Target, a DUF2442 domain-containing protein from Hymenobacteraceae (possibly a single domain of it): MKFIVIPPAAKASSQYVRVESAQLVAPYTLAITFNTGETRTVDFGPFLRASHHPAVRAYLDEARFQEFEVVGGNLNWHDYDLIFPVADLYAGSIS

Starting design, an 87-residue minibinder: MRNYKKITKKDFEEIKEIIEEFAEKEGVDVDIEYRENIYGLNFIDVTYDDEDTGEYLMEYLDENSSFKLLYEIGEYEGRFILKIWLL

Backbone model:
Amino acid sequence: MKFIVIPPAAKASSQYVRVESAQLVAPYTLAITFNTGETRTVDFGPFLRASHHPAVRAYLDEARFQEFEVVGGNLNWHDYDLIFPVADLYAGSIS
Amino acid sequence: MRNYKKITKKDFEEIKEIIEEFAEKEGVDVDIEYRENIYGLNFIDVTYDDEDTGEYLMEYLDENSSFKLLYEIGEYEGRFILKIWLL
């Protein structure tokens, strides 16, 4: 008689949430689609306006803000100028 | 946002040593980079070739270090990146 060992349920890819795509839907506001199939709307305006760092505040220029890319499972502005942990994007807790 | 701690150069070297120990034991190649964004948030990128390696590495880090780490995994140019933040 063979025993079939069922491993503990592998934590799904949702344990390693990553960004698949993002779309600008309003000023400083992205609709972010994750590998979970979920889309979350995140407004970065409060974070940018609250910053005292001039390089961060430069992203209040809407043309500069929209130059984001999806790279390596996350949002990336200009080679890590702005990057946020995916967990915070998914939770919507940027500010 | 969560309160992320600065990864000091000393912290990075300790974490890097653990990752290198893992890579030697498992016979895998990894590339390890210490990064900082424009407003001073630090993270570590570990680039590797096999998807499963990242899961084993996270487990090894959690078992062999005292750091509280947050992980993300992505894919870039046919390789995988484990991104590590300090909590």
């Amino acid at each position: 008689m063979k025993f079939i060992v069922i491993p503990p349920a592998a934590k799904a890819s949702s344990q390693y949430v990553r960004v698949e795509s993002a779309q600008l839907v309003a000023p400083y506001t992205l609709a972010i689609t994750f590998n979970t199939g979920e889309t979350r709307t995140v407004d970065f305006g409060p974070f940018l306006r609250a910053s005292h760092h001039p390089a961060v505040r430069a992203y209040l220029d809407e043309a500069r803000f929209q130059e984001f890319e999806v790279v390596g499972g996350n949002l990336n502005w200009h080679d890590y100028d702005l990057i946020f942990p995916v967990a915070d994007l998914y939770a919507g807790s940027i500010s | 946002m969560r309160n992320y701690k600065k990864i000091t150069k000393k912290d990075f070297e300790e974490i890097k040593e653990i990752i290198e120990e893992f890579a030697e034991k498992e016979g895998v190649d990894v590339d390890i980079e210490y990064r900082e964004n424009i407003y001073g948030l630090n993270f570590i990128d570990v680039t590797y070739d096999d998807e499963d390696t990242g899961e084993y590495l996270m487990e090894y880090l959690d078992e062999n270090s005292s750091f509280k780490l947050l992980y993300e995994i992505g894919e870039y140019e046919g390789r995988f990146i484990l991104k590590i933040w300090l909590l």

The site centers on a target loop running from Y80 to P85, rich in hydrophobic side chains, and the helical V86, A87 and D88 that follow. On one flank lie target F47, A55 and V56; on another, target Y16 and the stretch from V71 to N74. The binder presents a four-stranded sheet, with its I38 and Y39 reaching out from a loop and its N-terminus beside target D88. All the structures and binding effects described here are computed, and none has been measured.

Each mutant is compared with the parent sequence, meaning the best design so far.

## Mutant 1: N37T

N37T is a far better predicted binder than the starting design. In the binder's first strand, N37 lies against target I83 and hydrogen-bonds to its backbone, whereas threonine only grazes target Y80, D81 and I83. Nearby contacts shift: binder Y39 trades target V56 for F84, L41 reaches target P85, and the R2 backbone bonds to target D88. Hydrogen bonds from binder I38 to target H53 and binder D45 to target Y80 disappear. The compact, strand-friendly threonine may let the binder settle more comfortably. This mutant becomes the parent sequence.

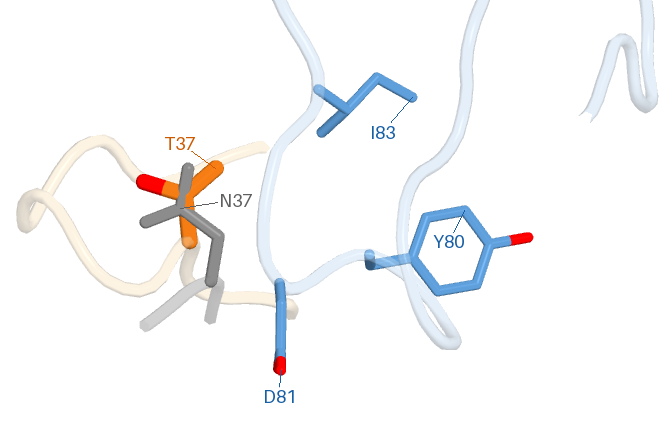
N37T beside target Y80, D81 and I83, with the old side chain in gray, the new one in orange and target residues in blue. Only one of the repeated predictions is pictured each time, with dashes for its possible hydrogen bonds; a bond that most other predictions lack is treated as absent in the text.

## Mutant 2: E59D

E59D ranks about level with the parent sequence. The glutamate, in the binder's second helix, has no consistent partner, while the shorter aspartate forms a salt bridge with target K2. A charge pair at the rim competes with water, which may explain why it adds so little. The mutation is not kept.

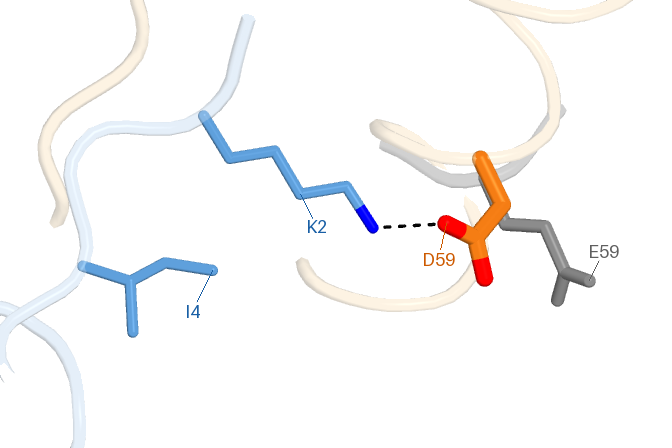
E59D with target K2 and I4.

## Mutant 3: E26H

With E26H, the ranking is essentially unchanged. Neither residue at this position in the binder's first helix makes lasting contact with the target, so removing the negative charge has no obvious interaction to disturb. The parent sequence stands.

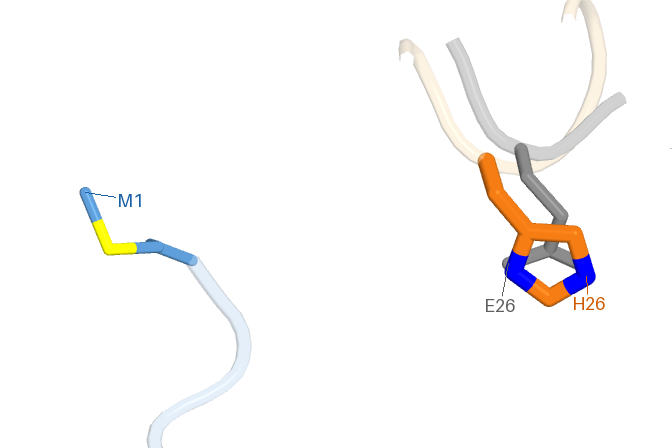
E26H with target M1.

## Mutant 4: Y39N

Y39N is strongly disfavored by the calculation and is dropped. From its binder loop, tyrosine nestles against target F47, L82 and F84 and hydrogen-bonds to the backbone of target I83. Asparagine still meets F47 and L82 but loses the other interactions, and binder L41 leaves target P85. New contacts from binder E51 to target K11 and A12 do not compensate. A small amide is probably a poor substitute for a ring that both fills a hydrophobic patch and offers a hydroxyl.

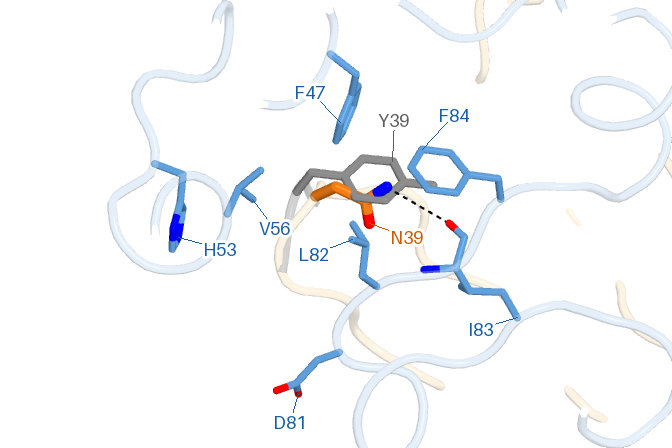
Y39N among target F47, H53, V56 and D81 through F84.

## Mutant 5: E26N/E72D/K83L

E26N/E72D/K83L ranks higher and becomes the parent sequence. Binder position 26 stays clear of the target. In the third strand, D72 preserves the glutamate's hydrogen bonds to target N74 and the V86 backbone, using a shorter, less flexible side chain. In the fourth strand, binder K83 rests on target I83, while its replacement leucine rests on target Y80, as binder D45 now does too. A tidier polar fit and a nonpolar partner for the ring are both plausible benefits, but this mutant cannot separate them.

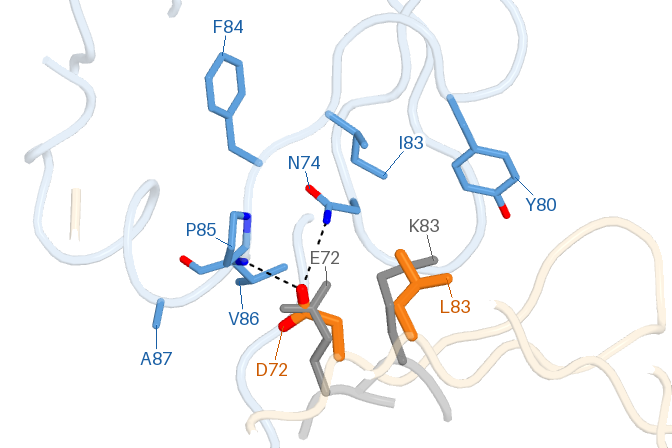
E72D and K83L with target N74, Y80 and I83 through A87.

## Mutant 6: W85Y

W85Y makes no clear difference to predicted binding. Tryptophan in the binder's fourth strand covers target F84 and P85, and tyrosine retains only P85. An aromatic ring against the proline seems sufficient here, though the parent sequence keeps its tryptophan.

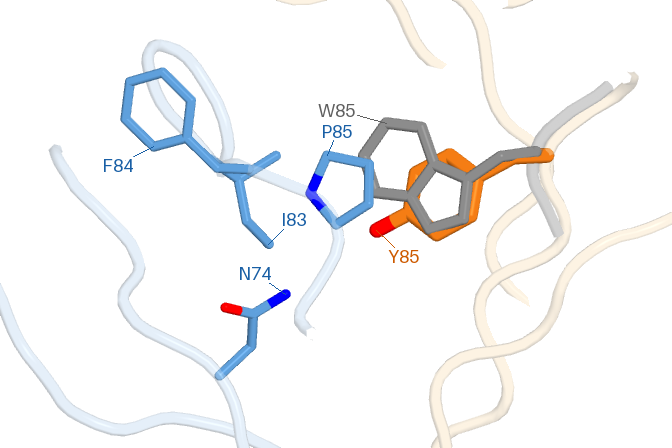
W85Y with target N74, I83, F84 and P85.

## Mutant 7: I73A

The calculation is indifferent to I73A, which is not adopted. Isoleucine in the binder's third strand leans on target Y16; alanine gives that up and merely brushes target R18 and G72. Since so much side chain can go, this contact probably contributes little.

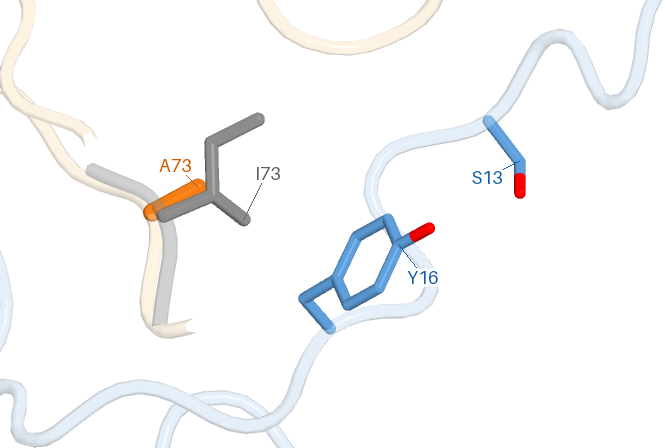
I73A with target S13 and Y16.

## Mutant 8: I38M/Y39I/G74S

I38M/Y39I/G74S is a much poorer predicted binder and is discarded. Methionine keeps binder I38's contacts with target A55 and D81, including the backbone pairing with D81, but loses target V56, Y59 and L82. Isoleucine at 39 still occupies the hydrophobic patch, yet cannot make tyrosine's hydrogen bond to the target I83 backbone. In the third strand, serine bonds to the backbone of target G72, which glycine only skims. Binder D45 and L83 also leave target Y80. The damage at 39 echoes Y39N, but any of these mutations could contribute.

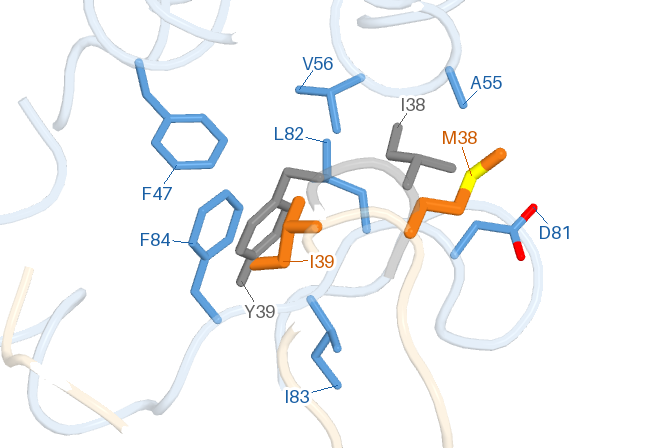
I38M and Y39I with target F47, A55, V56 and D81 through F84.

## Mutant 9: R35Q

R35Q is computed to be roughly neutral and is not retained. Both side chains lie along target Y80 from the binder's first strand. Binder D45 gains a hydrogen bond to that tyrosine as binder L83 loses touch with it. The positive charge at 35 appears dispensable.

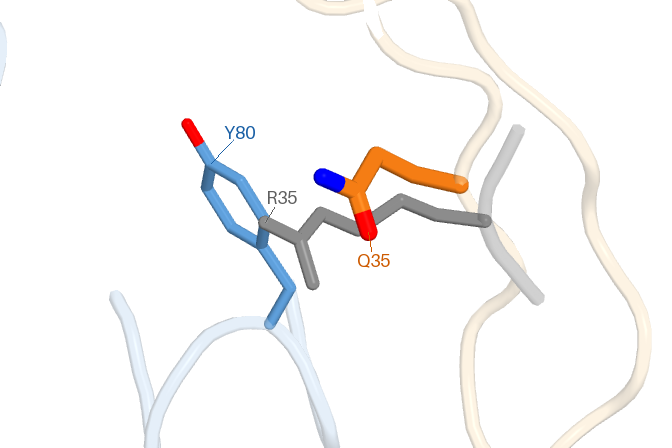
R35Q beside target Y80.

## Mutant 10: E75Q

For E75Q, predicted binding holds steady. Glutamate and glutamine alike make only glancing contact with target G72 and G73 from the binder's third strand, so the charge has no evident partner to lose. The parent sequence is unchanged.

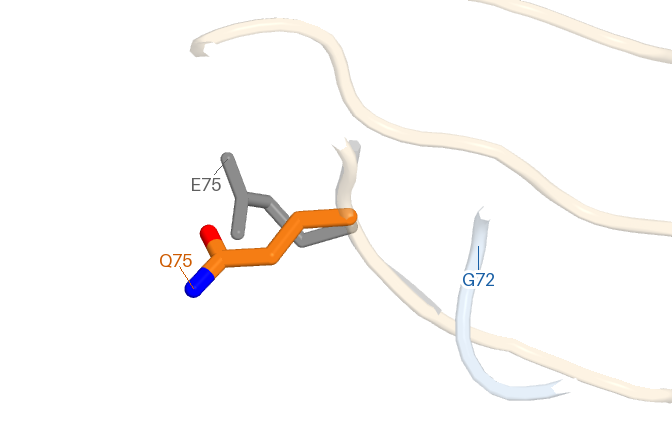
E75Q beside target G72.

## Mutant 11: M58I

M58I ranks alongside the parent sequence and does not replace it. Either hydrophobic residue in the binder's second helix can sit against target Y16, and binder E55 joins that contact in the mutant. This edge of the site seems to accept both flexible and branched shapes.

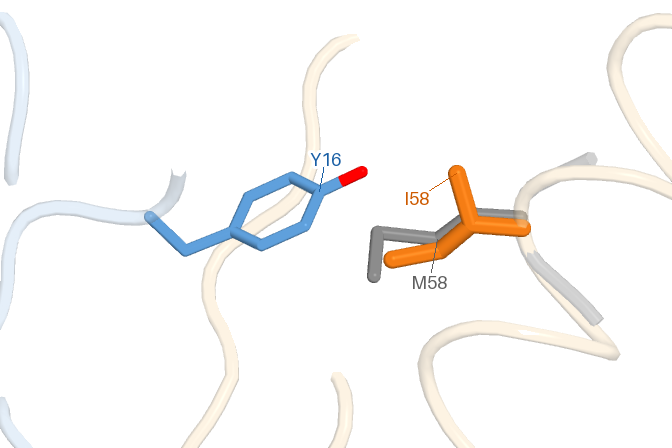
M58I beside target Y16.

## Mutant 12: I38H

I38H is neither favored nor disfavored, and is not carried forward. The binder's loop isoleucine touches target A55, V56, Y59, D81 and L82 and pairs with the D81 backbone. Histidine keeps only A55 and turns to hydrogen-bond with target H53. Among other shifts, binder R35 gains a salt bridge to target D79. The new polar interactions may offset the lost hydrophobic surface.

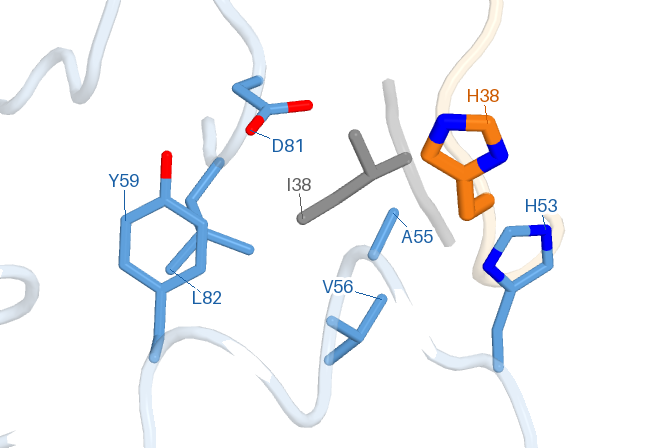
I38H among target H53, A55, V56, Y59, D81 and L82.

## Mutant 13: M1Q

M1Q leaves the ranking about where it was, so methionine stays. At the binder's N-terminus it lies against target F84, D88 and I94 and makes backbone hydrogen bonds with target S93 and S95. Glutamine has just a bond to the S95 backbone. The contacts do not explain why so large a loss is tolerated, although chain ends are often mobile.

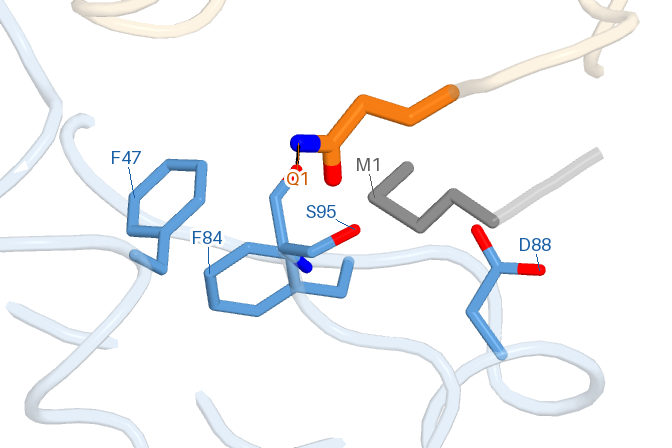
M1Q with target F47, F84, D88 and S95, the old binder laid onto the new pose.

## Mutant 14: D72E

D72E is computed to be unfavorable and is rejected. The longer side chain keeps its hydrogen bond to the target V86 backbone and reaches target P85 and A87, but loses the bond to target N74. Binder D45 and L83 also slip off target Y80. Aspartate's length seems to suit this spot better. Because this reverses E72D alone, it suggests that E72D contributed to the gain in mutant 5.

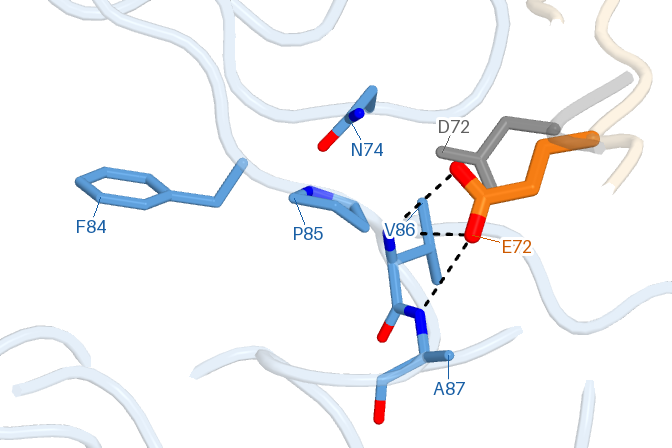
D72E with target N74 and F84 through A87.

## Mutant 15: M1L/Y4V/Y76L

M1L/Y4V/Y76L ranks lower and is set aside. Binder L1 keeps target F84 and adds F47, but loses I94 and the backbone bond to S95. In the third strand, L76 meets target V71 just as tyrosine does. The clearest loss is in the N-terminal loop, where binder Y4 lies against target P85 and D88 and hydrogen-bonds to D88, while valine hardly reaches either. Given the tolerance of M1Q, Y4V is the likeliest cause, though it is not tested alone.

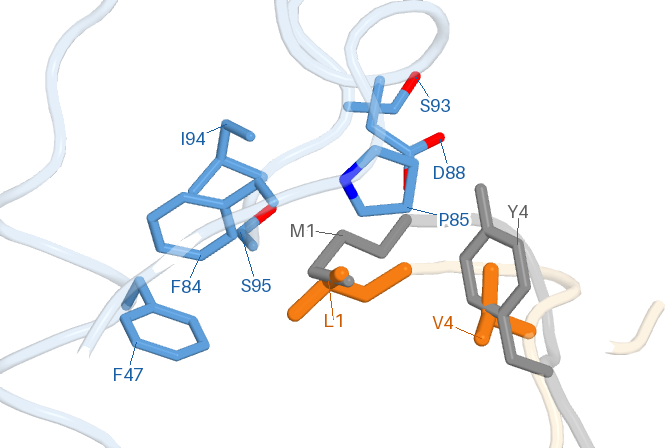
M1L and Y4V with target F47, F84, P85, D88 and S93 through S95.

## Mutant 16: R2H/E36D/L83F

R2H/E36D/L83F is a poorer predicted binder, and the parent sequence stays. Histidine near the binder's N-terminus keeps the backbone bond to target D88 and adds another. Position 36, in the first strand, only skims target Y80 with either acid. Binder F83 keeps target Y80 and also reaches target I83. Elsewhere, binder M1 loses its bond to target S95 and binder D45 leaves target Y80. The mutated residues gain contacts, so the decline has no clear explanation.

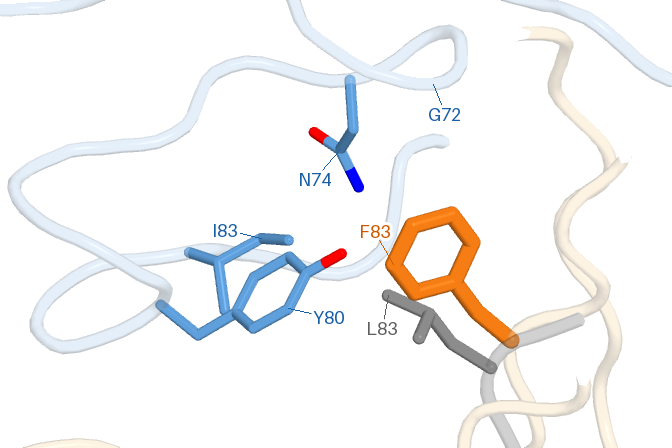
L83F with target G72, N74, Y80 and I83.

## Mutant 17: R2L/E51I/G74A

R2L/E51I/G74A is strongly disfavored and is not kept. Binder L2 preserves the backbone bond to target D88, and loop position 51 has no stable target contact before or after. Alanine at 74 lightly touches target G72 and N74, while binder R35 and F43 lose target Y80 and binder M1 loses its bond to target S95. As in mutant 8, a steep fall accompanies replacement of binder G74, but other mutations again cloud the cause.

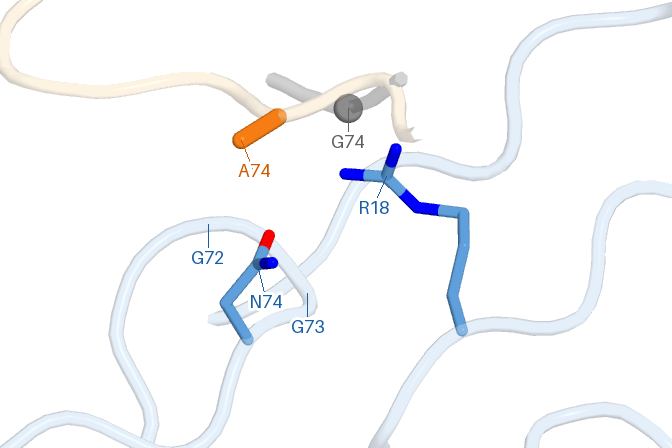
G74A with target R18, G72, G73 and N74.

## Mutant 18: G74I

G74I ranks far lower and is discarded. Where the binder's glycine just skirts target R18, G72 and G73, isoleucine presses against target V71, G72, N74 and Y80. Binder D45 comes off target Y80, and binder M1 loses its bond to target S95. Glycine may allow a close approach, or a backbone shape, that other residues cannot. This single mutation strengthens the suspicion that serine and alanine also hurt here.

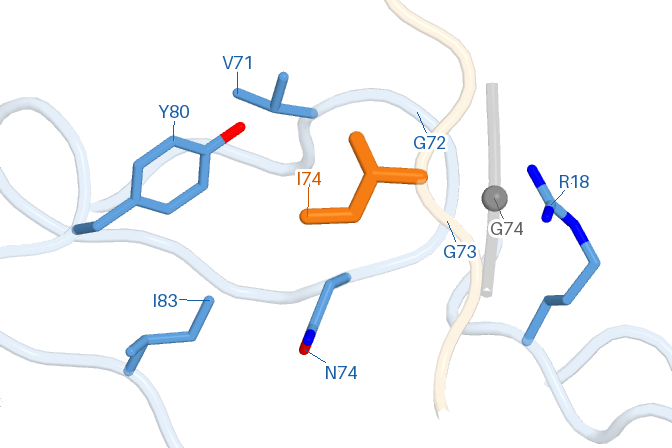
G74I among target R18, V71 through N74, Y80 and I83.

## Mutant 19: F43V/E55L/I81Y

F43V/E55L/I81Y is computed to bind about as well as the parent sequence and is not adopted. In the binder's second strand, valine keeps target Y80 but loses phenylalanine's contact with target I83. Helical L55 extends the glutamate's contact with target A12 to S13 and Y16. In the fourth strand, where isoleucine touches target G72, tyrosine adds hydrogen bonds to target N74 and the backbones of V71, G73 and N74. Gains and losses may cancel, or each may be small.

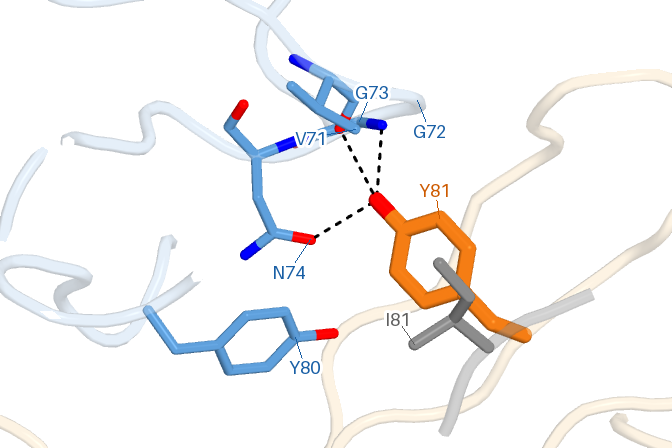
I81Y with target V71 through N74 and Y80.

## The final design

The best design is mutant 5, which carries E26N/N37T/E72D/K83L. It is a far better predicted binder than the starting design, and its interface is modelled with confidence.

Final sequence: MRNYKKITKKDFEEIKEIIEEFAEKNGVDVDIEYRETIYGLNFIDVTYDDEDTGEYLMEYLDENSSFKLLYDIGEYEGRFILLIWLL

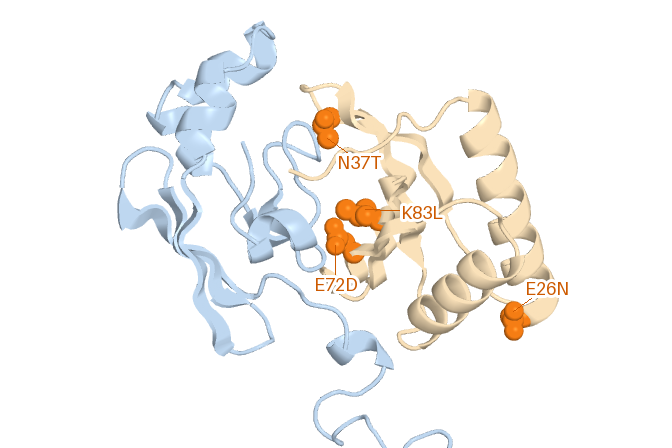
The whole final complex, with the target in pale blue, the binder in pale orange and side chains that differ from the start as orange spheres.

## What this target wants

The predictions favor a binder that covers the target's Y80 to P85 loop and satisfies the backbone groups in and beside it. Binder position 39 does best with tyrosine, whose ring meets target F47, L82 and F84 while its hydroxyl reaches the I83 backbone. Position 37 prefers threonine to asparagine, and position 72 prefers aspartate, bridging target N74 and the V86 backbone, to glutamate. Position 74 is best left as glycine. Tyrosine at binder position 4 and leucine at 83 are reasonable choices, though their support comes only from combined mutations.

There is more freedom at binder positions 1, 26, 35, 38, 58, 59, 73, 75 and 85, where the single substitutions tried are about neutral. The calculations argue against shrinking binder Y39, lengthening D72 or adding bulk at G74. They also warn against choosing a side chain simply because it touches more of the target, since extra contacts here often bring no predicted gain.